# Design review: an antibody Fv against a Demequina lutea transcriptional regulator

Target, the regulator or possibly one domain of it: MGILTVTHQARRADFTYLRDALGLTAGNLSQHLTVLEDAGLITVEKGYEGKRARTWVQLTRDGKQALRDEIATLKSLIGTIDGA

Starting Fv: VH: EVQLEESGGGLVTPGGSLRLSCAASGYSISNFDLSWVRQTPEKRLEWVAFINSDGSTKSYPDTVKGRFTISRDDAKNTLYLQMSSLQSEDTAMYYCTRELMGAMAYWGRGTTLTVSS VL: QAVVTQESALTTSPGETVTLTCRSSTGADLRDYHINWVQEKPDHLFTGLIGAEGTRLAGVPVRFSGSLIGGKAALTITGAQTEDEAIYFCALGHRNVYVFGGGTKLTVL

A model of the two together, with the target as the first chain:
Amino acid sequence: MGILTVTHQARRADFTYLRDALGLTAGNLSQHLTVLEDAGLITVEKGYEGKRARTWVQLTRDGKQALRDEIATLKSLIGTIDGA
Amino acid sequence: EVQLEESGGGLVTPGGSLRLSCAASGYSISNFDLSWVRQTPEKRLEWVAFINSDGSTKSYPDTVKGRFTISRDDAKNTLYLQMSSLQSEDTAMYYCTRELMGAMAYWGRGTTLTVSS
Amino acid sequence: QAVVTQESALTTSPGETVTLTCRSSTGADLRDYHINWVQEKPDHLFTGLIGAEGTRLAGVPVRFSGSLIGGKAALTITGAQTEDEAIYFCALGHRNVYVFGGGTKLTVL
């Protein structure tokens, strides 16, 4: 879920940005990204910044919906804790 | 499970035409980039066509440009390769691939094209 | 057209670390390319291993890693296993044009 949140806020994000913003190892990040793309929650765009190859990540419509559903669940949990 | 199944290969004489199909099952091809790759009798891999997720971008190596056309039908979950003016150098096992993280992640089992007199 | 060069064959043993390399014959800076690694097992079973930014694809064992070392693309297998015996191809991508290396046959004895 952290990946979807950071990517949504940035509108798109490269791999280095996501790794640094989330404090993940490259291995942990790659595992999460492949799962998210295979599930249709993100798309990956091959591009360039100048000559340098860059990989960009964006949320799909389903990815935005998944993020909204997670936020709603967290708000419900916070409400339950406050009501206790 | 994700499966890609190529079909339409066969024996063709030089100058002939053939269309390969790749049916996907267990997942949709929508939103994914797709490619055709061939393995020659010498066991070399050669990329031969690319189509992006919405079909707006297609690319080919110079060796097949003008003779091969890649297309997709997302409603039928199928990728195509139309080949014309076939030459003996086109003899190969042809694979379709679905990209994941910019890589050719999922491959089919291939279909054989033989171009011979 | 650029030639992509790989070792033709390498031999290792179970538990050892082995590194396969991939480079352009022209000495091009591989940071300008999108690099992937593909495994071929018998009979014609192809599977993607490593994608963009050295990303390990889903279902690929953690012992596989992709990197750039000394101007080459590298596939490292940390603690090789007998089932890793296969042919490994790299591909260099630029503007949706791809060139494959000749492949490295890895033997695990």
């Amino acid at each position: 879920m952290g990946i979807l949140t950071v990517t949504h806020q940035a509108r798109r994000a490269d791999f280095t940005y996501l790794r640094d913003a989330l404090g993940l190892t490259a291995g942990n990040l790659s595992q999460h990204l492949t799962v998210l793309e295979d599930a249709g929650l993100i798309t990956v765009e091959k591009g360039y910044e100048g000559k340098r190859a860059r990989t960009w990540v964006q949320l799909t419509r389903d990815g935005k919906q998944a993020l909204r559903d997670e936020i709603a669940t967290l708000k419900s949990l916070i409400g339950t804790i406050d009501g206790a | 499970e994700v499966q890609l199944e190529e079909s339409g290969g066969g024996l063709v004489t030089p100058g002939g035409s053939l269309r390969l199909s790749c049916a996907a099952s267990g997942y949709s091809i929508s939103n994914f980039d797709l490619s055709w790759v061939r393995q020659t009798p010498e066991k070399r891999l050669e990329w031969v066509a690319f189509i992006n997720s919405d079909g707006s971008t297609k690319s080919y190596p110079d060796t097949v440009k003008g003779r091969f056309t890649i297309s997709r039908d997302d409603a039928k979950n199928t990728l195509y390769l139309q080949m014309s003016s076939l030459q003996s150098e086109d003899t190969a096992m042809y694979y379709c691939t679905r990209e994941l993280m910019g890589a050719m992640a999922y491959w089919g089992r291939g279909t054989t094209l033989t171009v011979s007199s | 057209q650029a030639v992509v060069t790989q070792e033709s064959a390498l031999t290792t043993s179970p538990g050892e670390t082995v590194t396969l390399t991939c480079r352009s014959s022209t000495g091009a800076d591989l940071r300008d390319y999108h690099i992937n690694w593909v495994q071929e097992k018998p009979d014609h079973l192809f599977t993607g291993l490593i994608g963009a930014e050295g990303t390990r694809l889903a279902g690929v064992p953690v012992r596989f890693s992709g990197s750039l070392i000394g101007g080459k693309a590298a596939l490292t297998i940390t603690g090789a296993q007998t089932e890793d015996e296969a042919i490994y191809f790299c591909a260099l991508g630029h503007r949706n044009v791809y060139v494959f290396g000749g492949g490295t046959k890895l033997t695990v004895l």

The site combines helical residues, including an acidic patch at Glu37 and Asp38, with strands running from Ile42 to Tyr48 and from Arg52 to Thr55. Across the strands and their connecting loop, Lys46, Lys51, Arg52 and Arg54 form a basic stretch.

Binder residues carry H: for the heavy chain or L: for the light, and target residues have no prefix. Numbering is sequential along each chain and follows no antibody scheme. All structures and effects here are model predictions, untested by experiment. Each trial modifies the reference, the best design so far, which is initially the starting Fv.

## Trial 1: L:p.Arg31Ala and L:p.Asp32Gly

L:Arg31 lies against Arg52 despite their like charges and shares a backbone hydrogen bond with Ala53. L:Asp32 forms salt bridges with Lys51 and Arg52. Under these changes, predicted affinity drops sharply. The variant cannot be placed reliably, perhaps because two tiny side chains give up both packing and charge pairing.

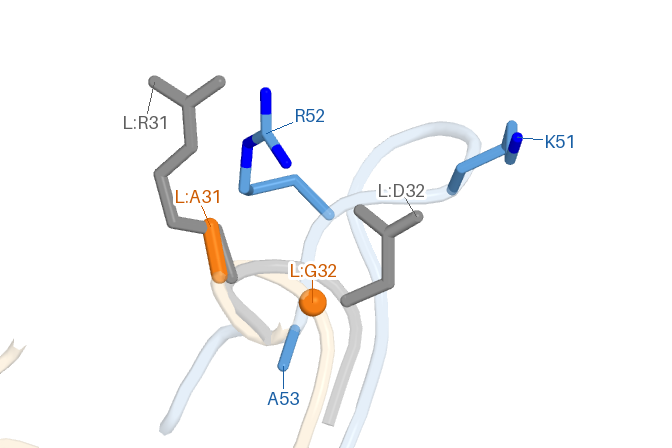
L:p.Arg31Ala and L:p.Asp32Gly are overlaid on the reference pose near Lys51, Arg52 and Ala53, with old side chains gray, new ones orange and target residues blue. Here and below, any dashes link polar atoms that lie close in one sampled model; only those that persist from model to model count as bonds in the text.

## Trial 2: L:p.Tyr33Pro and L:p.Ala58Val

L:Tyr33 only grazes Ala53, as L:Ala58 does Thr34. Compared with the reference, this binder shows a large predicted loss of affinity. Its position on the target is uncertain. Such light contacts explain little, though proline may distort CDR-L1.

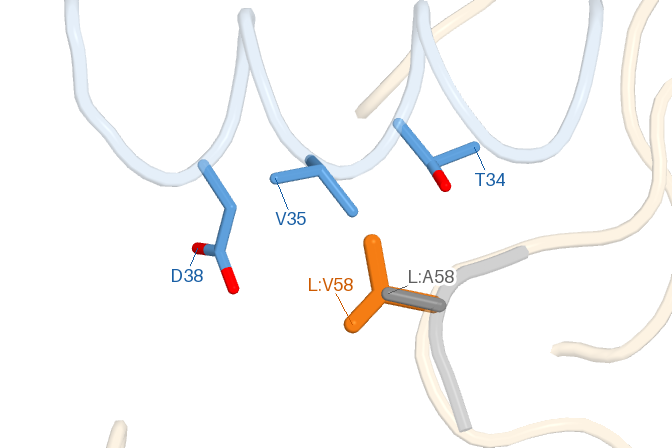
L:p.Ala58Val is overlaid on the reference pose beside Thr34, Val35 and Asp38.

## Trial 3: L:p.Tyr33Leu and L:p.Thr55Leu

L:Tyr33 brushes Ala53, while L:Thr55 rests on Ser30. The computed effect on binding is strongly unfavorable. No dependable pose emerges. Leucine may crowd the helix at Ser30, or CDR-L1 may need its tyrosine for internal support.

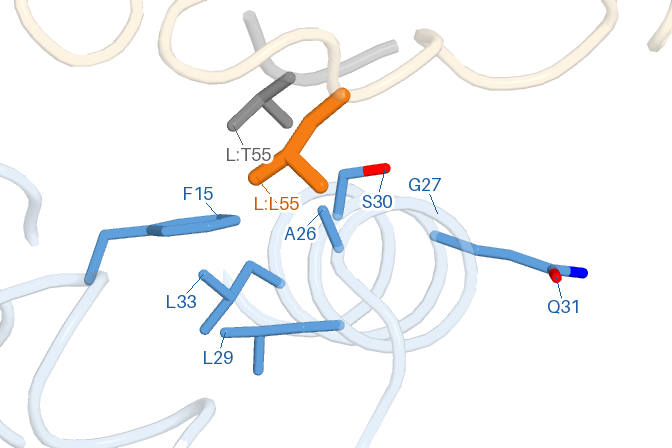
L:p.Thr55Leu is overlaid on the reference pose near Gly27, Ser30 and Gln31.

## Trial 4: H:p.Met101Phe, L:p.Arg31Glu and L:p.Glu53Val

H:Met101 touches Leu33 and hydrogen-bonds to Glu37 through its backbone, and L:Arg31 adjoins Arg52. L:Glu53 packs against Phe15 and Thr55 and hydrogen-bonds to the latter. This variant is expected to bind more weakly than the reference. Its placement is unresolved. Valine cannot make side-chain hydrogen bonds and phenylalanine is more rigid than methionine, which may outweigh any benefit of an acid near Arg52.

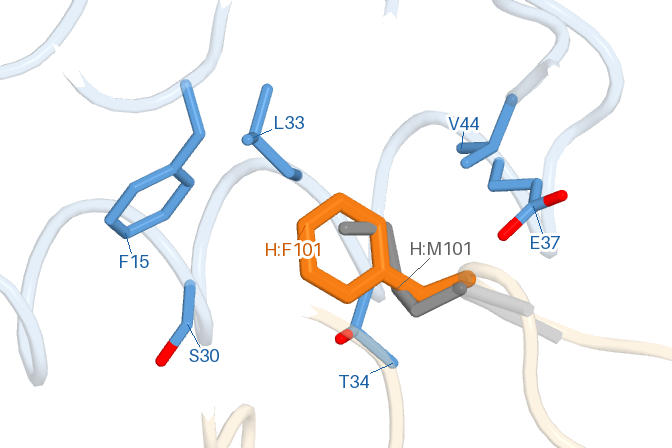
H:p.Met101Phe is shown with Ser30, Leu33, Glu37 and Val44.

## Trial 5: L:p.Asp29Phe, L:p.Asp32Tyr and L:p.Tyr33Trp

Both aspartates pair with Arg52, L:Asp32 also pairs with Lys51, and L:Tyr33 skims Ala53. Predicted affinity after these changes stands far below that of the reference. The model finds no convincing arrangement, plausibly because bulky neutral rings replace the acids that complement this basic patch.

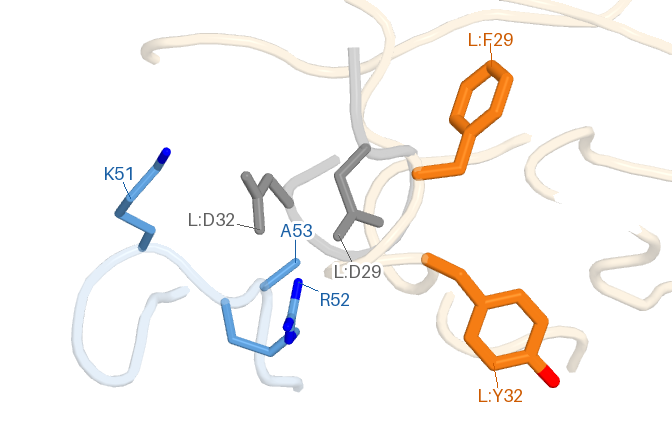
L:p.Asp29Phe and L:p.Asp32Tyr are overlaid on the reference pose near Lys51, Arg52 and Ala53.

## Trial 6: L:p.Glu53Asp and L:p.Arg56Leu

L:Glu53 contacts Phe15 and Thr55, and the backbone of L:Arg56 hydrogen-bonds to Ser30. Under this pair, predicted affinity holds about steady, and the reference stays. L:Asp53 loses packing on Thr55 but keeps the hydrogen bonds and the Phe15 contact, while L:Leu56 keeps the backbone bond. The shorter acid apparently still reaches, and the backbone bond does not require arginine.

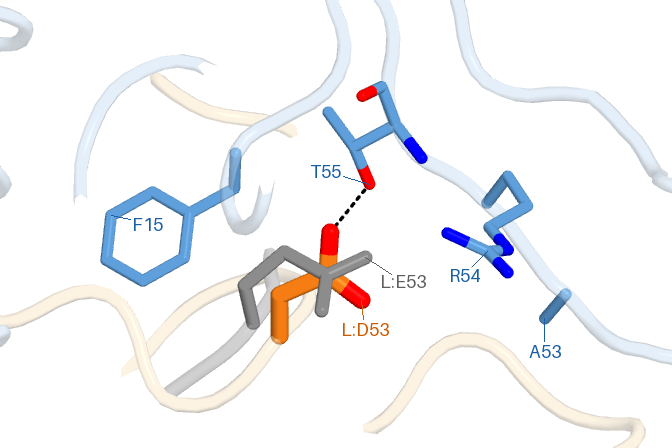
L:p.Glu53Asp is shown with Phe15, Arg54 and Thr55.

## Trial 7: H:p.Asp33Glu and L:p.Ala52Arg

H:Asp33 forms a salt bridge with Lys46, and L:Ala52 sits against Thr55. Relative to the reference, the binder suffers a large computed loss of affinity. No reliable pose results. The longer acid preserves charge, so the likelier cause is a bulky arginine in an alanine-sized space near other positive charges.

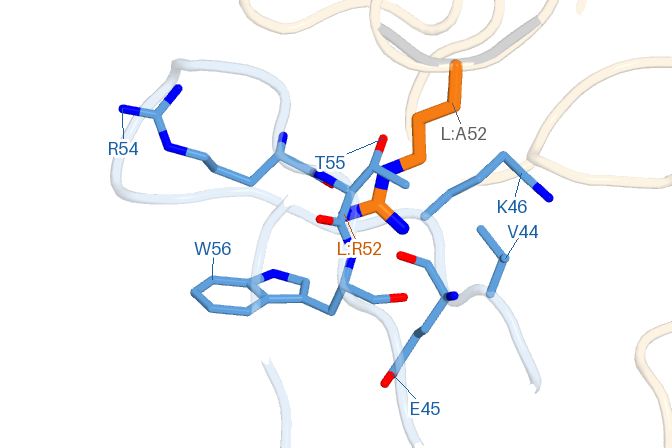
L:p.Ala52Arg is overlaid on the reference pose among Lys46, Arg54 and Thr55.

## Trial 8: H:p.Met101Lys and L:p.His34Asn

H:Met101 packs against Leu33. L:His34 nestles among Lys46, Tyr48, Ala53 and Arg54 and hydrogen-bonds to the Gly47 backbone. The predicted effect is very unfavorable for binding. The complex is poorly defined. Lysine brings charge to a hydrophobic contact, and asparagine may not fill the histidine's niche.

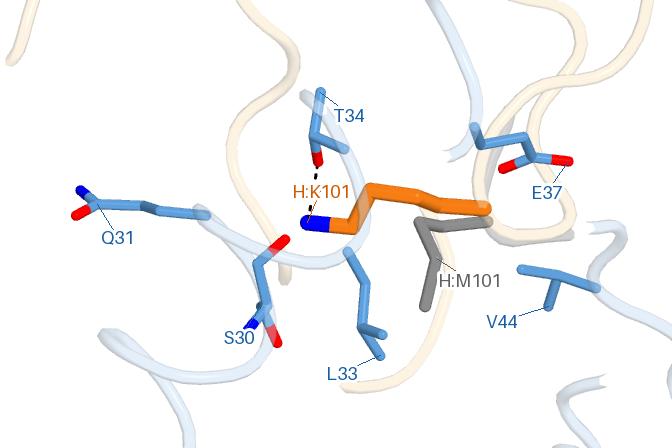
H:p.Met101Lys is shown with Ser30, Leu33, Glu37 and Val44.

## Trial 9: H:p.Asp33Tyr, H:p.Leu100Arg and L:p.Thr55Ser

H:Asp33 pairs with Lys46, H:Leu100 lies over Thr34, Glu37 and Asp38, and L:Thr55 rests on Ser30. The variant is expected to bind more strongly and becomes the reference.

H:Arg100 forms a salt bridge with Asp38, which loses its hydrogen bond from H:Tyr106. H:Tyr33 trades the Lys46 bridge for packing on Glu45, and L:Ser55 just brushes Ser30. A cation plausibly suits the acidic helix better than leucine, although the credit cannot be divided among the changes.

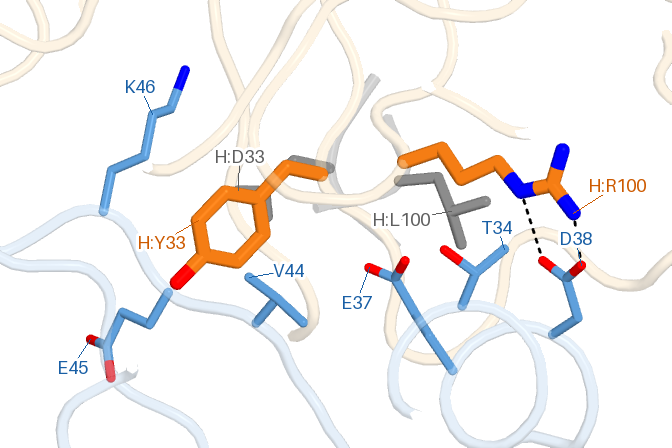
H:p.Leu100Arg and H:p.Asp33Tyr are shown with Glu37, Asp38, Glu45 and Lys46.

## Trial 10: L:p.Arg31Tyr and L:p.Arg95Gln

L:Arg31 packs against Arg52, while L:Arg95 packs against Tyr48 and bonds to it through the backbone. Modelled affinity now stands below that of the reference. L:Tyr31 keeps the packing and the Ala53 bond, but L:Gln95 keeps only its backbone bond. L:Asp29 and L:Asp32 both lose their bridges to Arg52, and L:Asp32 its packing on Lys51, suggesting a disturbed CDR-L1 fit.

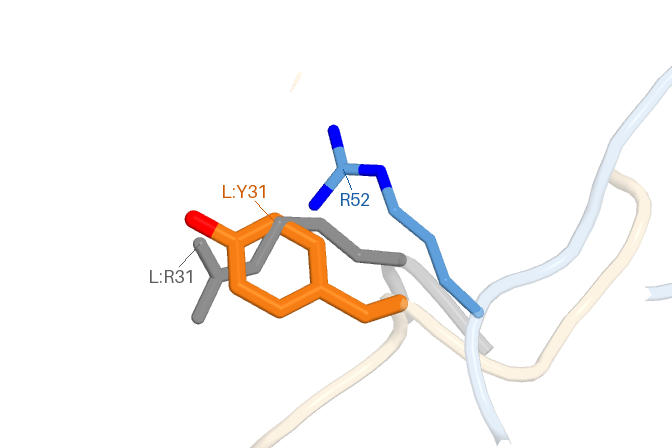
L:p.Arg31Tyr is shown beside Arg52.

## Trial 11: H:p.Phe32His, L:p.Asp29Gln and L:p.Leu57Ile

H:Phe32 touches Glu37, L:Asp29 pairs with Arg52, and L:Leu57 has no lasting target contact. Under these changes, predicted affinity goes down. H:His32 still touches Glu37 and L:Ile57 remains uninvolved. Neutral L:Gln29 lets go of Arg52, as does L:Asp32, so lost charge pairing is the likeliest cause.

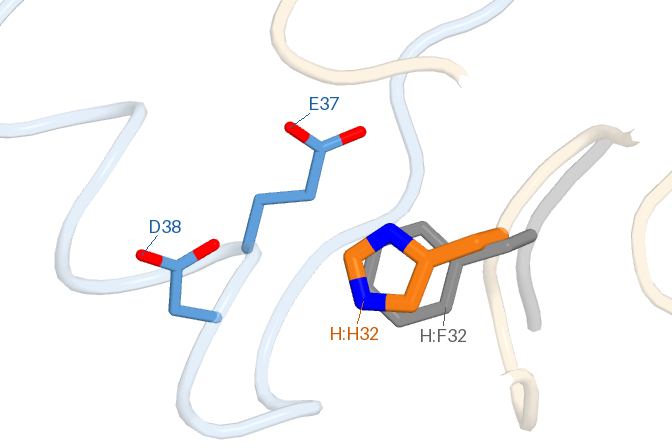
H:p.Phe32His is shown beside Glu37 and Asp38.

## Trial 12: L:p.Arg31Trp, L:p.Asp32Gln and L:p.Glu53Tyr

L:Arg31 adjoins Arg52, and L:Asp32 bridges to it while packing on Lys51. L:Glu53 bonds to Thr55 but lies near the like-charged Asp14. Against the reference, this binder shows a predicted loss of affinity.

L:Trp31 packs on Lys51 and Arg52, but L:Gln32 makes only glancing contacts and the L:Asp29 bridge disappears. L:Tyr53 keeps its packing but bonds only to the backbone of Thr55. Aromatic surface seems a poor substitute for these polar interactions.

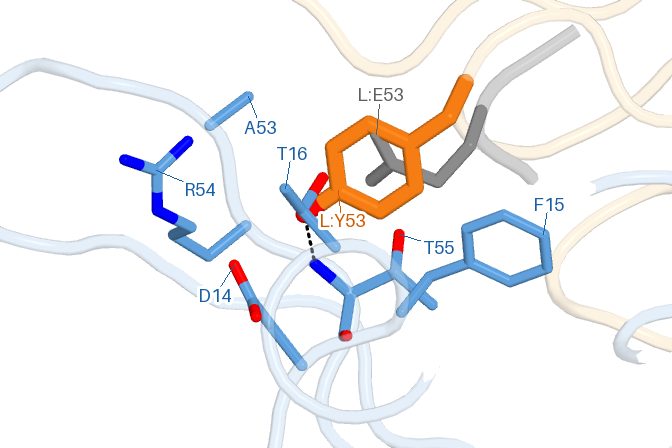
L:p.Glu53Tyr is shown with Asp14, Phe15 and Thr55.

## Trial 13: H:p.Ser30Arg, L:p.Ile35Val and L:p.Gly93Ser

Neither H:Ser30 nor L:Ile35 consistently touches the target, and L:Gly93 only grazes Tyr48. The computed effect is favorable for binding, and all three changes enter the reference.

H:Arg30 reaches Asp62 to form a salt bridge. L:Ser93 packs on Lys46 and makes a backbone hydrogen bond to Tyr48, while L:Val35 stays out of contact. The gain probably comes from adding interactions at previously idle positions.

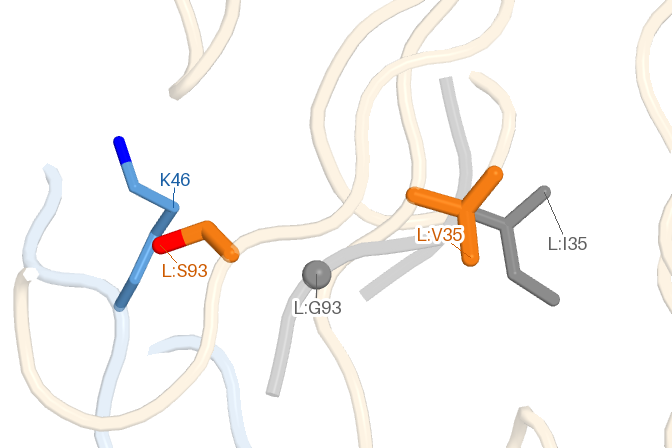
L:p.Gly93Ser and L:p.Ile35Val are shown with Lys46.

## Trial 14: H:p.Phe32His and L:p.Tyr98His

H:Phe32 now lies against Glu37 and Asp38, and L:Tyr98 packs on and hydrogen-bonds to Lys46. The variant is predicted to bind more strongly and becomes the reference.

H:His32 packs on Asp38 alone and L:His98 scarcely reaches Lys46, so the contacts do not explain the gain. The same heavy-chain change appears in trial 11, which suggests that its companions or the earlier background account for that loss.

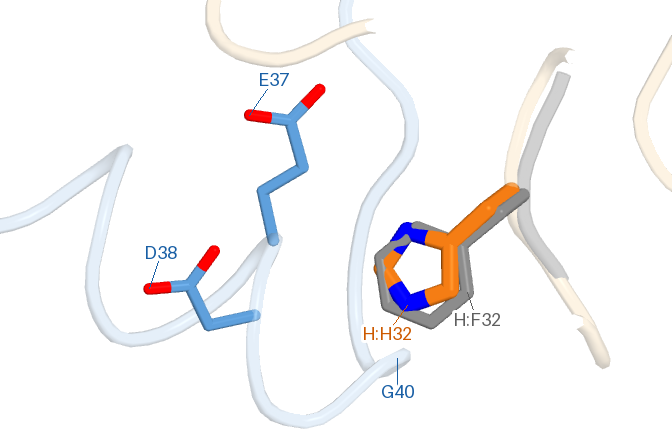
H:p.Phe32His is shown with Glu37, Asp38 and Gly40.

## Trial 15: H:p.Tyr33Ser, H:p.Arg98Lys and L:p.Arg31Phe

H:Tyr33 covers Thr43 and Glu45, H:Arg98 pairs with Asp38, and L:Arg31 packs against Arg52. Expected affinity after these changes lies below that of the reference.

H:Ser33 hardly reaches Glu45 and H:Lys98 misses Asp38, while L:Phe31 keeps the packing and Ala53 bond. H:Arg30 loses Asp62 and H:Asn31 loses Gly40. New contacts with Glu37, Val44 and Glu45 apparently fail to offset a loosened CDR-H1 and the lost Asp38 bridge.

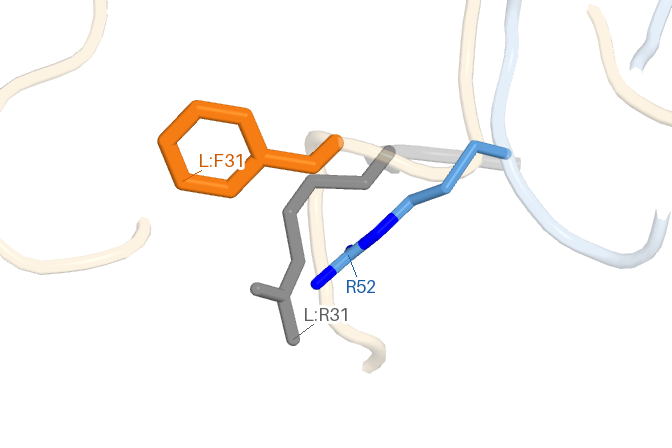
L:p.Arg31Phe is shown beside Arg52.

## Trial 16: H:p.Arg100Lys and L:p.Arg95Ile

H:Arg100 packs on Thr34 and pairs with Asp38. L:Arg95 engages Tyr48 and also hydrogen-bonds to the Gly50 backbone. Under this pair, modelled affinity falls.

H:Lys100 keeps both interactions, and L:Ile95 holds Tyr48 but cannot bond to Gly50. L:His94 gains a backbone bond to Tyr48, while H:Met101 leaves Ser30. The missing Gly50 bond may matter, or lysine may pair less effectively than arginine.

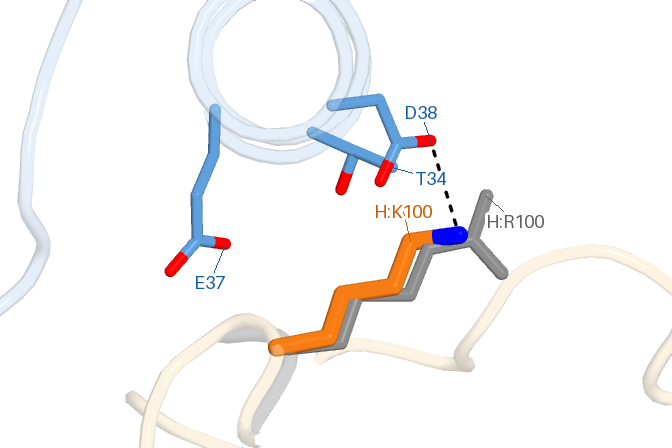
H:p.Arg100Lys is shown with Thr34, Glu37 and Asp38.

## Trial 17: H:p.Tyr33Asp and L:p.Arg31Gly

H:Tyr33 lies on Thr43 and Glu45, and L:Arg31 on Arg52. Compared with the reference, the binder shows a large predicted loss of affinity.

H:Asp33 merely brushes Lys46, without its original salt bridge. L:Gly31 makes backbone bonds to Arg52 and Ala53 but has no side chain to pack. Although H:His32 gains Glu37, the Asp62 and Gly40 contacts vanish as in trial 15, suggesting that the tyrosine helps seat CDR-H1.

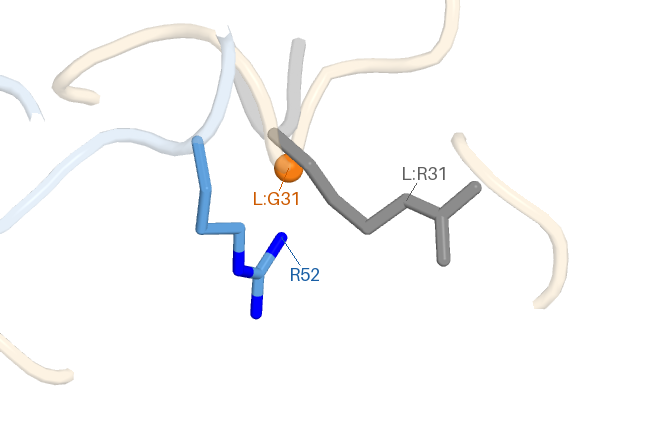
L:p.Arg31Gly is shown beside Arg52.

## Trial 18: H:p.Ser53Lys, H:p.Gly102Val and L:p.Asp29Ile

H:Ser53 grazes Thr43, the H:Gly102 backbone hydrogen-bonds to Lys46, and L:Asp29 pairs with Arg52. The computed effect on binding is strongly unfavorable.

H:Lys53 packs on Thr43, and H:Val102 packs along Val44 to Lys46 without the backbone bond. L:Ile29 loses Arg52. H:Tyr33 and H:Met101 gain contacts, but H:Arg30 and H:Asn31 lose their links to Asp62, Gly40 and Thr60. The added bulk may shift the heavy chain away from its polar partners.

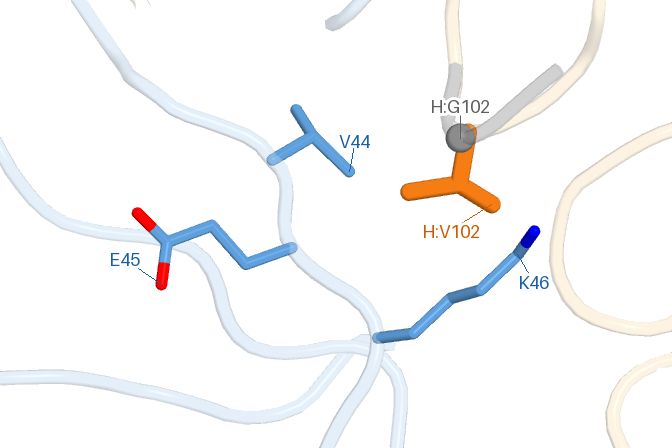
H:p.Gly102Val is shown against Val44, Glu45 and Lys46.

## The final design

The best design overall comes from trial 14 and carries all the changes of trials 9, 13 and 14. Its predicted binding is far stronger than that of the starting Fv, with moderate confidence in the modelled interface.

Final Fv: VH: EVQLEESGGGLVTPGGSLRLSCAASGYSIRNHYLSWVRQTPEKRLEWVAFINSDGSTKSYPDTVKGRFTISRDDAKNTLYLQMSSLQSEDTAMYYCTRERMGAMAYWGRGTTLTVSS VL: QAVVTQESALTTSPGETVTLTCRSSTGADLRDYHVNWVQEKPDHLFTGLIGAEGSRLAGVPVRFSGSLIGGKAALTITGAQTEDEAIYFCALSHRNVHVFGGGTKLTVL

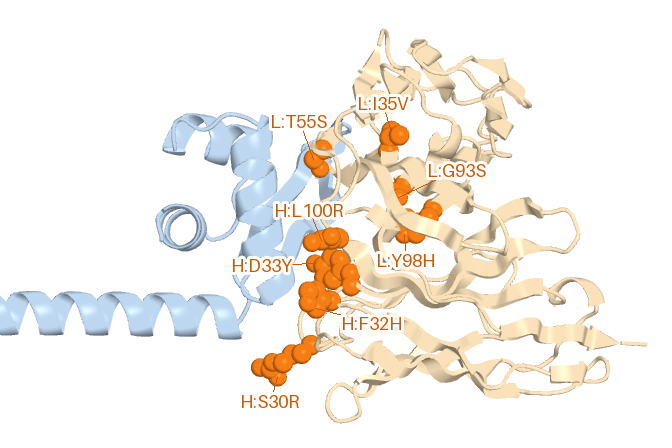
The final complex shows the target in pale blue, the binder in pale orange and the side chains that differ from the start as orange spheres.

## What this target wants

The predictions favor matching each charged face, though every trial combines changes, so single-position preferences remain inferences. On the acidic side, they favor H:Arg98 and H:Arg100 at Asp38, and H:Arg30 at Asp62. On the basic side, they favor L:Asp29 and L:Asp32 at Lys51 and Arg52, and H:Glu99 at Lys46.

Around those pairs, the favored packing comes from an aromatic H:Tyr33 over Thr43 and Glu45, a flexible hydrophobic H:Met101 on Leu33, and L:His34 between the strands. Hydrogen bonds from H:Asn31 to Gly40, L:Ser93 to Tyr48, L:Arg95 to Gly50 and either acid at L:53 to Thr55 complete the fit.

The predictions argue against neutralizing the CDR-L1 acids, replacing L:Tyr33, or adding bulk at L:Ala52, L:Ser55 and H:Gly102. They also favor keeping L:Arg31 despite its like-charged neighbor Arg52, since every variant tried without it fares worse.